# Side-chain swaps in a minibinder against a bacterial RNase H domain

The target is a bacterial RNase H type-1 domain-containing protein.

Target sequence: MVVAYIDGGSRGNPGLAGYGVCIEHPDGTLCDELYESVGVATNNVAEYRGLLAALRYFLSHEYRDAIIRSDSQLLVRQMRGEYRVRHSGLRLLYKEACELVDQLGQINFEHVPREMNVNADRLANLAMDQAEAITD

Starting binder sequence: MPDFTEAEQDAIFAFVRRIVPGSRDGADDYAMDAIKEIEAARRGEPPSEGYSPEFYRVLAEVRQFVRDQ

This is the structural model for those sequences.
């Protein structure tokens, strides 16, 4: 069982975007860090891309019991089926995330305050900073 | 601290679609971000930084819209 913190961001809306995923063991020790720029996107698209990256990591590493933490209560409630996904541009990403969750079996979503999500935020900014430096 | 209901979210999306010219997806992004920021503030969380000036203008409009409901 692992815990993944996710975040996404963009420089503009849309603009240069990226996500960060900080994966920890239950005792709080670091398991892995993922980050990647995703081209031109909105912060909401980038956040969902981070969600997909975490879910794909779980599948490929056989982590079928995991917690995903996000500072977006909206995303958490959408993935729990409590809110509809009204954003037309997110529907395909949401569908793919639901399919991955179904394949994994025991994925739970939790909201955390922003100050508890700083590592995922740092990784998202790192992804965007690295992509920006390459193009500058 | 109560999150927005489904009906309140519907109203916010409709409001933002009216005041933001351009694509539906752009307005929908602003609506989602506004919901996130207002709910975070209700939980006592600090505001996010790095949004565009246009978004902060939209956020102010949404805050007023919500107060008037």
């Amino acid at each position: 069982m692992v815990v993944a913190y996710i975040d996404g961001g963009s420089r503009g809306n849309p603009g240069l975007a990226g996500y960060g995923v900080c994966i920890e063991h239950p005792d709080g020790t670091l398991c892995d860090e993922l980050y990647e720029s995703v081209g031109v996107a909105t912060n909401n698209v980038a956040e969902y891309r981070g969600l997909l990256a975490a879910l794909r990591y779980f599948l490929s590493h056989e982590y079928r019991d995991a917690i995903i933490r996000s500072d977006s209560q909206l995303l958490v409630r959408q993935m729990r089926g409590e809110y509809r996904v009204r954003h037309s541009g997110l529907r395909l990403l949401y569908k793919e995330a639901c399919e991955l969750v179904d394949q994994l079996g025991q994925i739970n979503f939790e909201h955390v305050p922003r100050e508890m999500n700083v590592n995922a935020d740092r990784l998202a900014n790192l992804a965007m900073d690295q992509a920006e430096a390459i193009t500058d | 601290m109560p999150d927005f209901t489904e009906a309140e979210q519907d109203a916010i999306f409709a409001f933002v679609r009216r005041i933001v010219p351009g694509s539906r997806d752009g307005a929908d992004d602003y609506a989602m971000d506004a919901i996130k920021e207002i709910e975070a503030a209700r939980r006592g969380e600090p505001p996010s930084e790095g949004y565009s000036p246009e978004f902060y203008r939209v956020l102010a409009e949404v805050r007023q819209f919500v107060r008037d409901q």

Every structure and binding outcome here is a computational prediction, not a measurement.

## The binder's second helix and N-terminal loop

In the computational model, does p.Ile35Leu tighten or loosen the complex with the target? It tightens it. Ile35, in the binder's second helix, only grazes target Leu74, whereas leucine packs against it, and binder Glu39 gains a salt bridge to target Arg77. Moving the branch point away from the backbone probably improves the fit. This variant becomes the current lead.

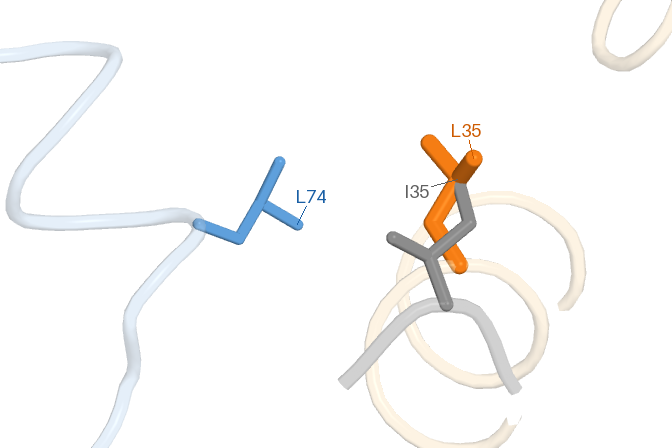
The p.Ile35Leu swap beside target Leu74, with the old side chain gray, the new one orange and target residues blue. Only one of the repeated predictions is pictured each time, with dashes for its possible hydrogen bonds; the text goes by what most predictions agree on, which may be fewer bonds.

Does p.Lys36Arg improve recognition of the target? No, predicted recognition worsens, and lysine stays. From the second helix, either residue hydrogen-bonds to target Asn44 and forms a salt bridge with Glu47. Arginine adds a hydrogen bond and packing with target Ser72, but neither it nor binder Leu35 now packs on target Leu74. The broader guanidinium group may fit less well despite carrying the same charge.

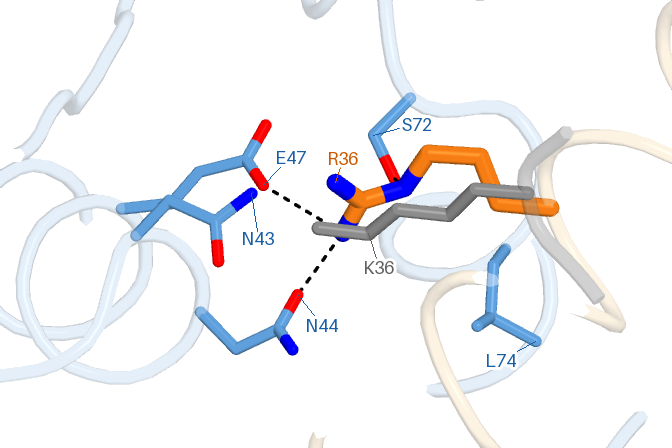
The p.Lys36Arg swap with target Asn43, Asn44, Glu47, Ser72 and Leu74.

Does p.Phe4Ile damage the interface? No, predicted binding holds about steady, and the current lead is retained. This residue in the binder's N-terminal loop hydrogen-bonds to target Tyr83 through its backbone, which isoleucine does equally well. Elsewhere, binder Glu39 and Arg43 gain contacts with target Leu74 and Gln73 respectively, while binder Asp25 stops packing on target His87, with little net effect.

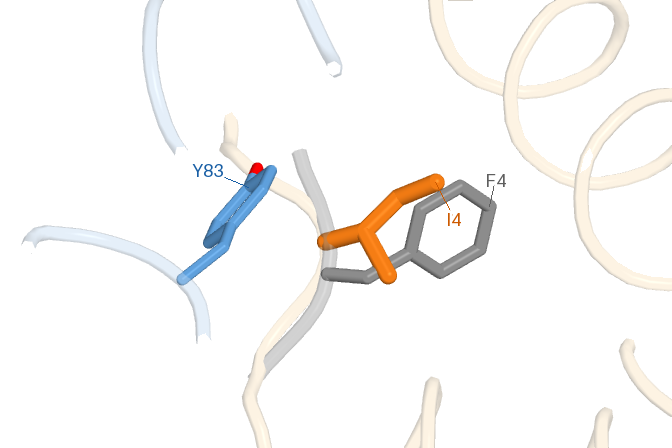
The p.Phe4Ile swap beside target Tyr83.

Can p.Asp29Ser be regarded as beneficial for engaging the target? No, it is predicted to be detrimental and is dropped. Asp29, in the binder's second helix, hydrogen-bonds to target Thr42, Asn44 and His87 and packs against Thr42 and His87. The serine variant cannot be placed reliably on the target. A short, neutral hydroxyl is probably unable to link these partners as the carboxylate does.

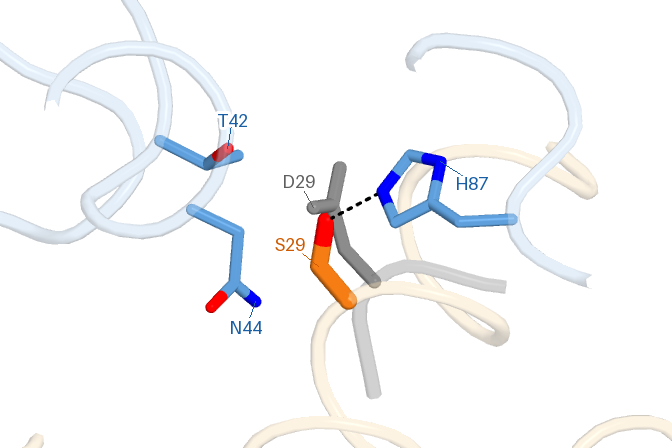
The p.Asp29Ser swap with target Thr42, Asn44 and His87.

## Around the target's Arg84 to Leu90 stretch

Does the p.Asp28Asn variant show enhanced affinity over the current lead? No, its predicted affinity is diminished, so aspartate stays. Binder Asp28, on the second helix, packs on target His87 and hydrogen-bonds to both the backbone and side chain of Ser88. Asparagine instead bonds to the backbone of target Arg86, and binder residues 6, 32 and 35 also lose contacts. Since the two side chains are similar in size, the site appears to prefer a charged hydrogen-bond acceptor.

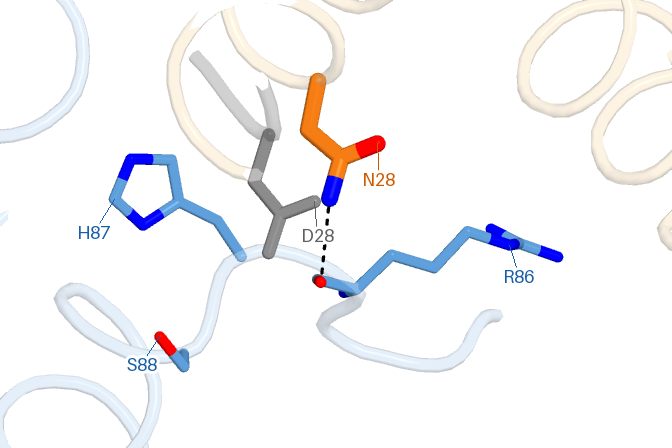
The p.Asp28Asn swap with target Arg86, His87 and Ser88.

Does p.Met32Asp make the binder bind better? No, it is predicted to bind far worse, and the swap is set aside. Met32 reaches from the binder's second helix to pack against target Asn44, Leu74, His87 and Leu90. Shortening it and adding charge may be costly in this sequence, but the model finds no trustworthy arrangement for the variant, so the cause is uncertain.

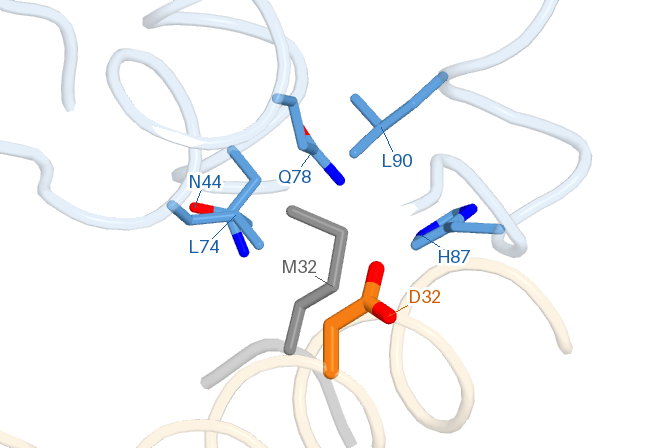
The p.Met32Asp swap with target Asn44, Leu74, Gln78, His87 and Leu90.

Does p.Glu6Gln tighten or loosen the modelled complex? It loosens it, and glutamate is kept. In the binder's first helix, Glu6 forms salt bridges with target Arg84 and Arg86, and its backbone also bonds to Arg86. Glutamine only packs on Arg84 and bonds to that residue's backbone. Binder Gln9 also loses its hold on Arg86, and binder Leu35 on target Leu74. Negative charge seems to be what this pair of arginines needs.

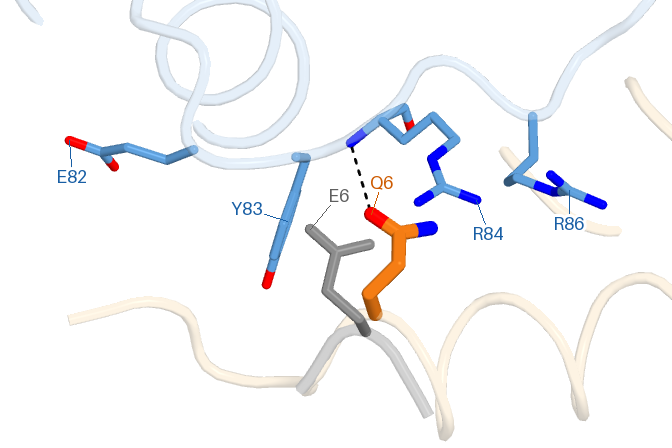
The p.Glu6Gln swap with target Glu82, Tyr83, Arg84 and Arg86.

Is the target recognized better with p.Asp28Arg? No, predicted recognition is much worse, and the swap is discarded. Where binder Asp28 rests on target His87 and bonds to Ser88, arginine yields no dependable binding geometry. It is long, positive and a hydrogen-bond donor, so it probably cannot take over an acceptor's role and may be repelled by nearby target arginines.

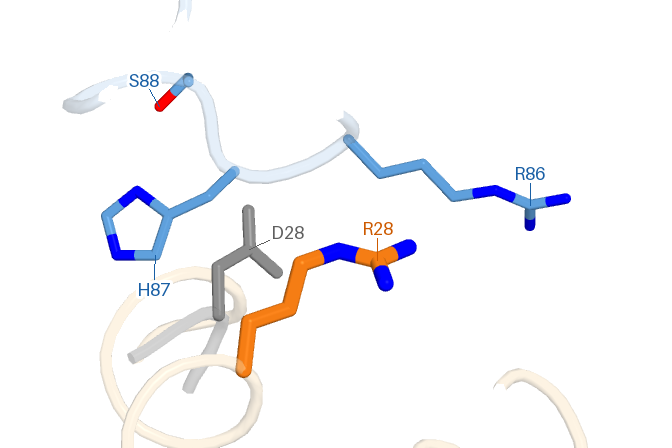
The p.Asp28Arg swap with target Arg86, His87 and Ser88.

## The edge near target Leu74 and Tyr83

Does p.Phe4Trp harm the interface? No, it likely benefits binding in the model, and the variant becomes the current lead. Tryptophan keeps the binder loop's backbone hydrogen bond to target Tyr83 and adds packing against that tyrosine, which neither phenylalanine nor isoleucine provides. The larger ring plausibly outweighs what is lost: binder Glu39 lets go of target Arg77 and Tyr83, and binder Asp25 no longer packs on target His87.

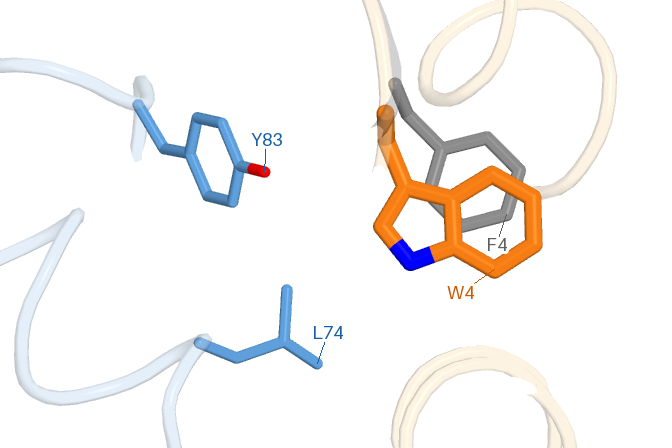
The p.Phe4Trp swap with target Leu74 and Tyr83.

Is p.Glu39Val beneficial for engaging the target? No, it is predicted to be strongly detrimental, so glutamate stays. In the current lead, this second-helix residue merely brushes target Gln73 and Leu74, and valine makes no lasting contact. Binder Trp4 now packs on target Gln73, Leu74 and Arg77, while binder Glu6 and Gln9 lose hydrogen bonds to target Arg86. The local contacts do not explain so large a drop, though valine's poor helix propensity or the lost charge could contribute.

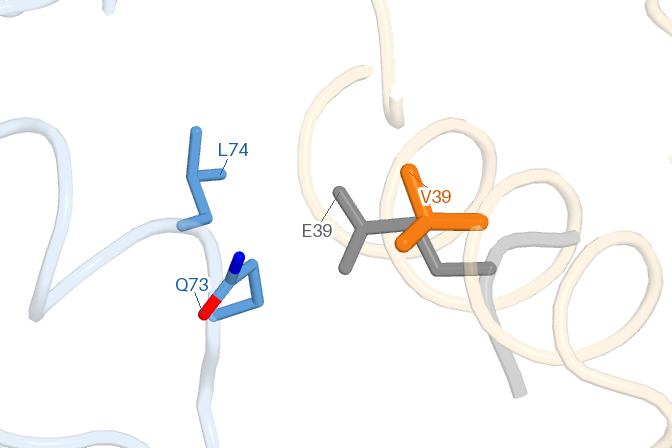
The p.Glu39Val swap with target Gln73 and Leu74.

## Across both binder helices

Does the p.Trp4Phe/p.Phe13Tyr/p.Asp25Glu/p.Met32Asp variant have higher affinity than the current lead? Yes, predicted affinity is enhanced, and all four swaps are carried forward. Binder Phe4 keeps the backbone bond to target Tyr83 without tryptophan's packing, and Tyr13, in the first helix, packs on target Arg86 as phenylalanine does. On the second helix, Glu25 trades hydrogen bonds to target Ser88 and Gly89 for packing on Gly89. Asp32 touches target Leu74 and His87 but gives up methionine's contacts with Asn44 and Leu90. Binder Glu39 regains target Arg77 and Tyr83, while binder Leu35 leaves target Leu74.

No single swap can take the credit. Yet this variant differs from the earlier p.Met32Asp variant only by Tyr13 and Glu25, so the predicted effect of Asp32 depends on its context, in a way the contacts do not explain.

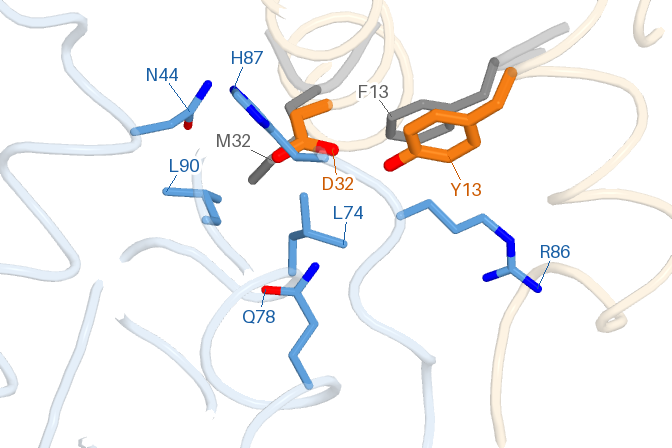
The p.Met32Asp and p.Phe13Tyr swaps with target Asn44, Leu74, Gln78, Arg86, His87 and Leu90.

Does p.Gln9Lys/p.Arg17Glu/p.Arg24Leu/p.Lys36Arg make for better binding? No, predicted binding is far worse, and none of these swaps is kept. In the current lead, binder Gln9 contacts target Tyr83 and Arg86, Arg17 bonds to the Arg86 backbone, Arg24 skims Ser88, and Lys36 engages Asn44, Glu47 and Leu74. The variant has no credible placement. Lys9 would bring positive charge near target Arg86, and Arg36 is already unfavorable alone, but the blame cannot be divided.

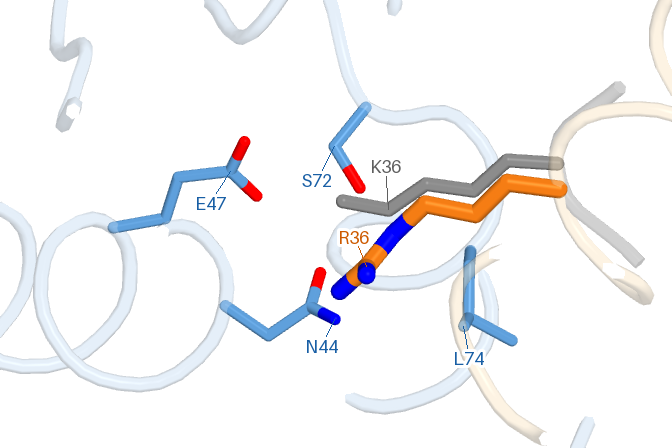
The p.Lys36Arg swap, with the variant laid onto the earlier design's pose, beside target Asn44, Glu47, Ser72 and Leu74.

In the model, does p.Asp32Phe tighten or loosen the complex? It loosens it greatly, and aspartate remains. Binder Asp32 lies against target Leu74 and His87, whereas phenylalanine leaves the binder's position unresolved. Flexible methionine and small aspartate can each be accommodated in a suitable sequence, so a rigid ring may be too bulky here.

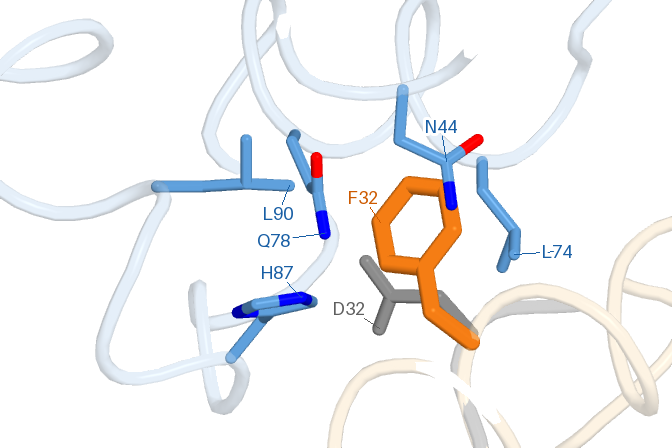
The p.Asp32Phe swap with target Asn44, Leu74, Gln78, His87 and Leu90.

Does p.Met1Leu/p.Asp3Ser/p.Asp29Trp/p.Glu39Arg confer improved recognition? No, predicted recognition worsens sharply, and the current lead stands. There, the backbone of binder Met1 bonds to target Arg77, Asp3 and Glu39 both form salt bridges with Arg77 and bond to Tyr83, and Asp29 links target Thr42, Asn44 and His87. No convincing complex emerges for the variant. Removing acids around Arg77 and forcing tryptophan into a polar site are both plausible causes, but neither is isolated.

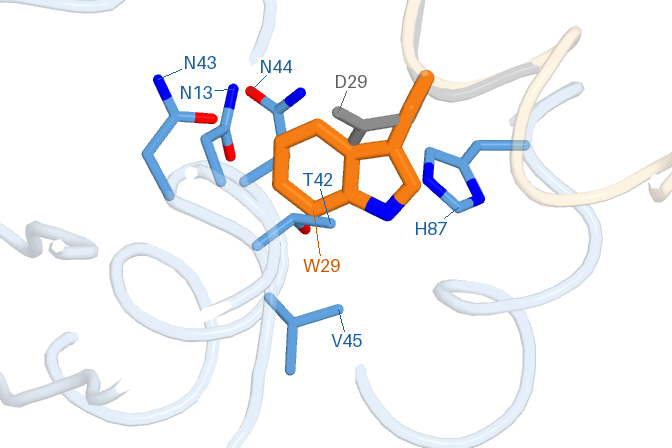
The p.Asp29Trp swap, with the variant laid onto the earlier design's pose, beside target Asn13, Thr42, Asn43, Asn44, Val45 and His87.

## The first helix, connecting loop and start of the second helix

Does p.Gln9Leu damage the interface? No, the model suggests it benefits binding, and this variant becomes the current lead. Binder Gln9, in the first helix, packs on target Tyr83 and Arg86 and hydrogen-bonds to Arg86. Leucine keeps the packing without the bond. A nonpolar group probably suits the tyrosine ring and the arginine's hydrocarbon stem, while binder Glu6 and Asp10 still pair with the arginine's charge.

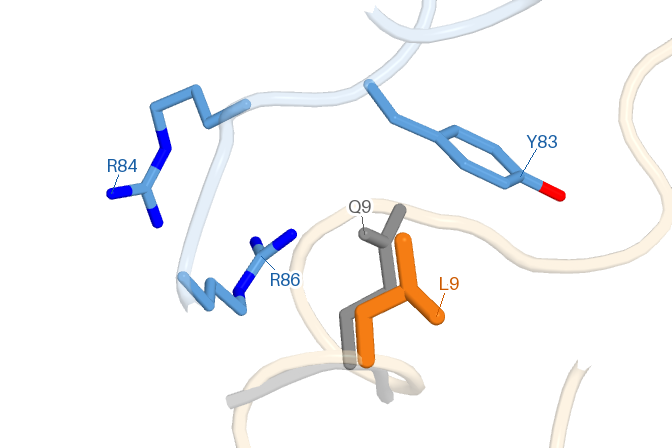
The p.Gln9Leu swap with target Tyr83, Arg84 and Arg86.

Can p.Pro21Arg be considered helpful for engaging the target? No, it is predicted to be highly detrimental, and proline is retained. Neither residue makes a stable target contact from the loop between the binder's first two helices. Yet the binder's N-terminus loosens: Met1 loses target Arg77, and Pro2 and Asp3 lose contacts with Tyr83. The effect appears indirect, perhaps because proline's rigidity helps position the helices.

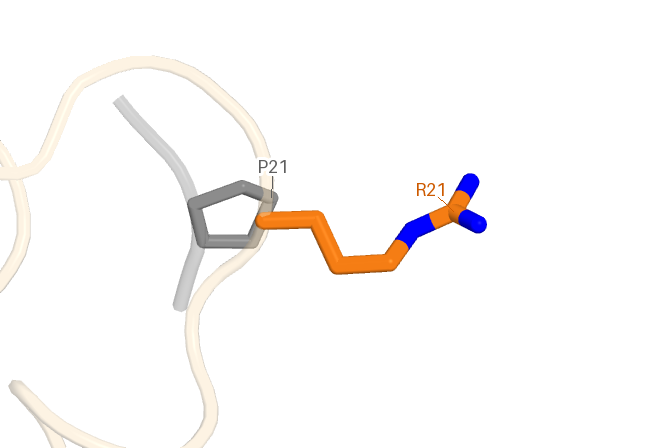
The p.Pro21Arg swap, with the old binder laid onto the new pose and no target residue close enough to be drawn.

Does the p.Asp28Glu variant show greater affinity than the current lead? No, predicted affinity is comparable, and the swap is not adopted. Like aspartate, glutamate packs on target His87 and bonds to the backbone and side chain of Ser88, while peripheral contacts shift with little net effect. Taken with the asparagine and arginine variants, this suggests that a carboxylate matters more at binder position 28 than its exact reach.

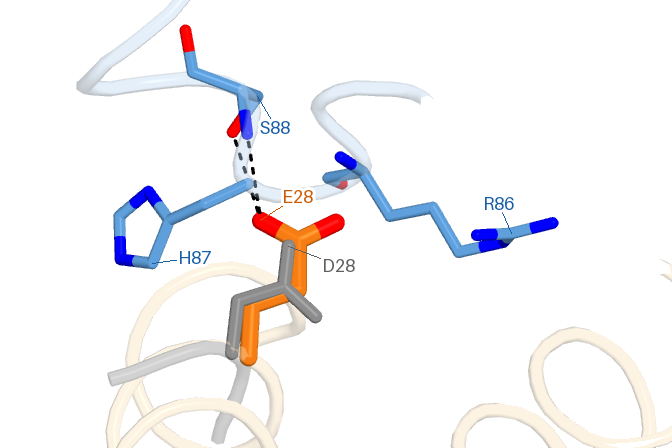
The p.Asp28Glu swap with target Arg86, His87 and Ser88.

## What this target wants from a binder

The best design overall carries p.Gln9Leu/p.Phe13Tyr/p.Asp25Glu/p.Met32Asp/p.Ile35Leu. It is predicted to bind far better than the starting binder, and its interface is modelled with confidence.

Final binder sequence: MPDFTEAELDAIYAFVRRIVPGSREGADDYADDALKEIEAARRGEPPSEGYSPEFYRVLAEVRQFVRDQ

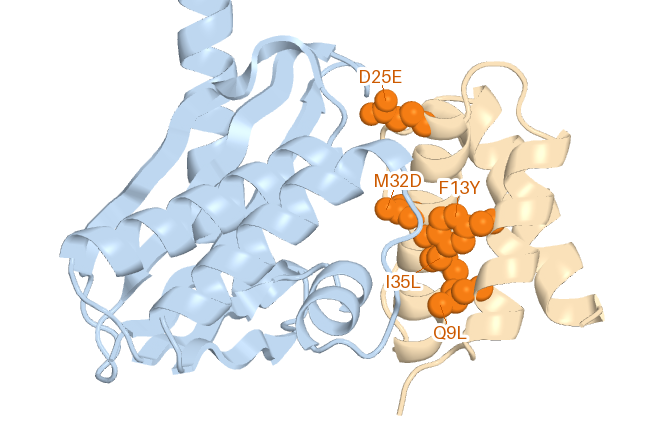
The whole final complex, with the target pale blue, the binder pale orange and side chains that differ from the start as orange spheres.

The predictions favor an acidic binder face against this arginine-rich surface. Binder Glu6 and Asp10 pair with target Arg84 and Arg86, Asp3 and Glu39 with Arg77, and Glu37 with Arg114, although only positions 6 and 39 are probed individually. At the center, the model prefers aspartate or glutamate at binder position 28 for target His87 and Ser88, aspartate at 29 for Thr42, Asn44 and His87, and lysine at 36 for Asn44, Glu47 and Leu74.

Nonpolar packing is favored at selected spots. Leucine at binder position 9 lies on target Tyr83 and Arg86, with an aromatic residue at 13 also against Arg86. Leucine is preferred to isoleucine at 35, though its contact with target Leu74 does not persist in the final design. Binder position 4 works through its backbone and tolerates several hydrophobic residues, while position 32 takes methionine or, in a suitable context, aspartate.

The predictions argue against removing the charge at binder positions 6, 28, 29 or 39, placing arginine at 28 or 36, and putting phenylalanine at 32. They also favor keeping binder Pro21, which appears to matter without touching the target.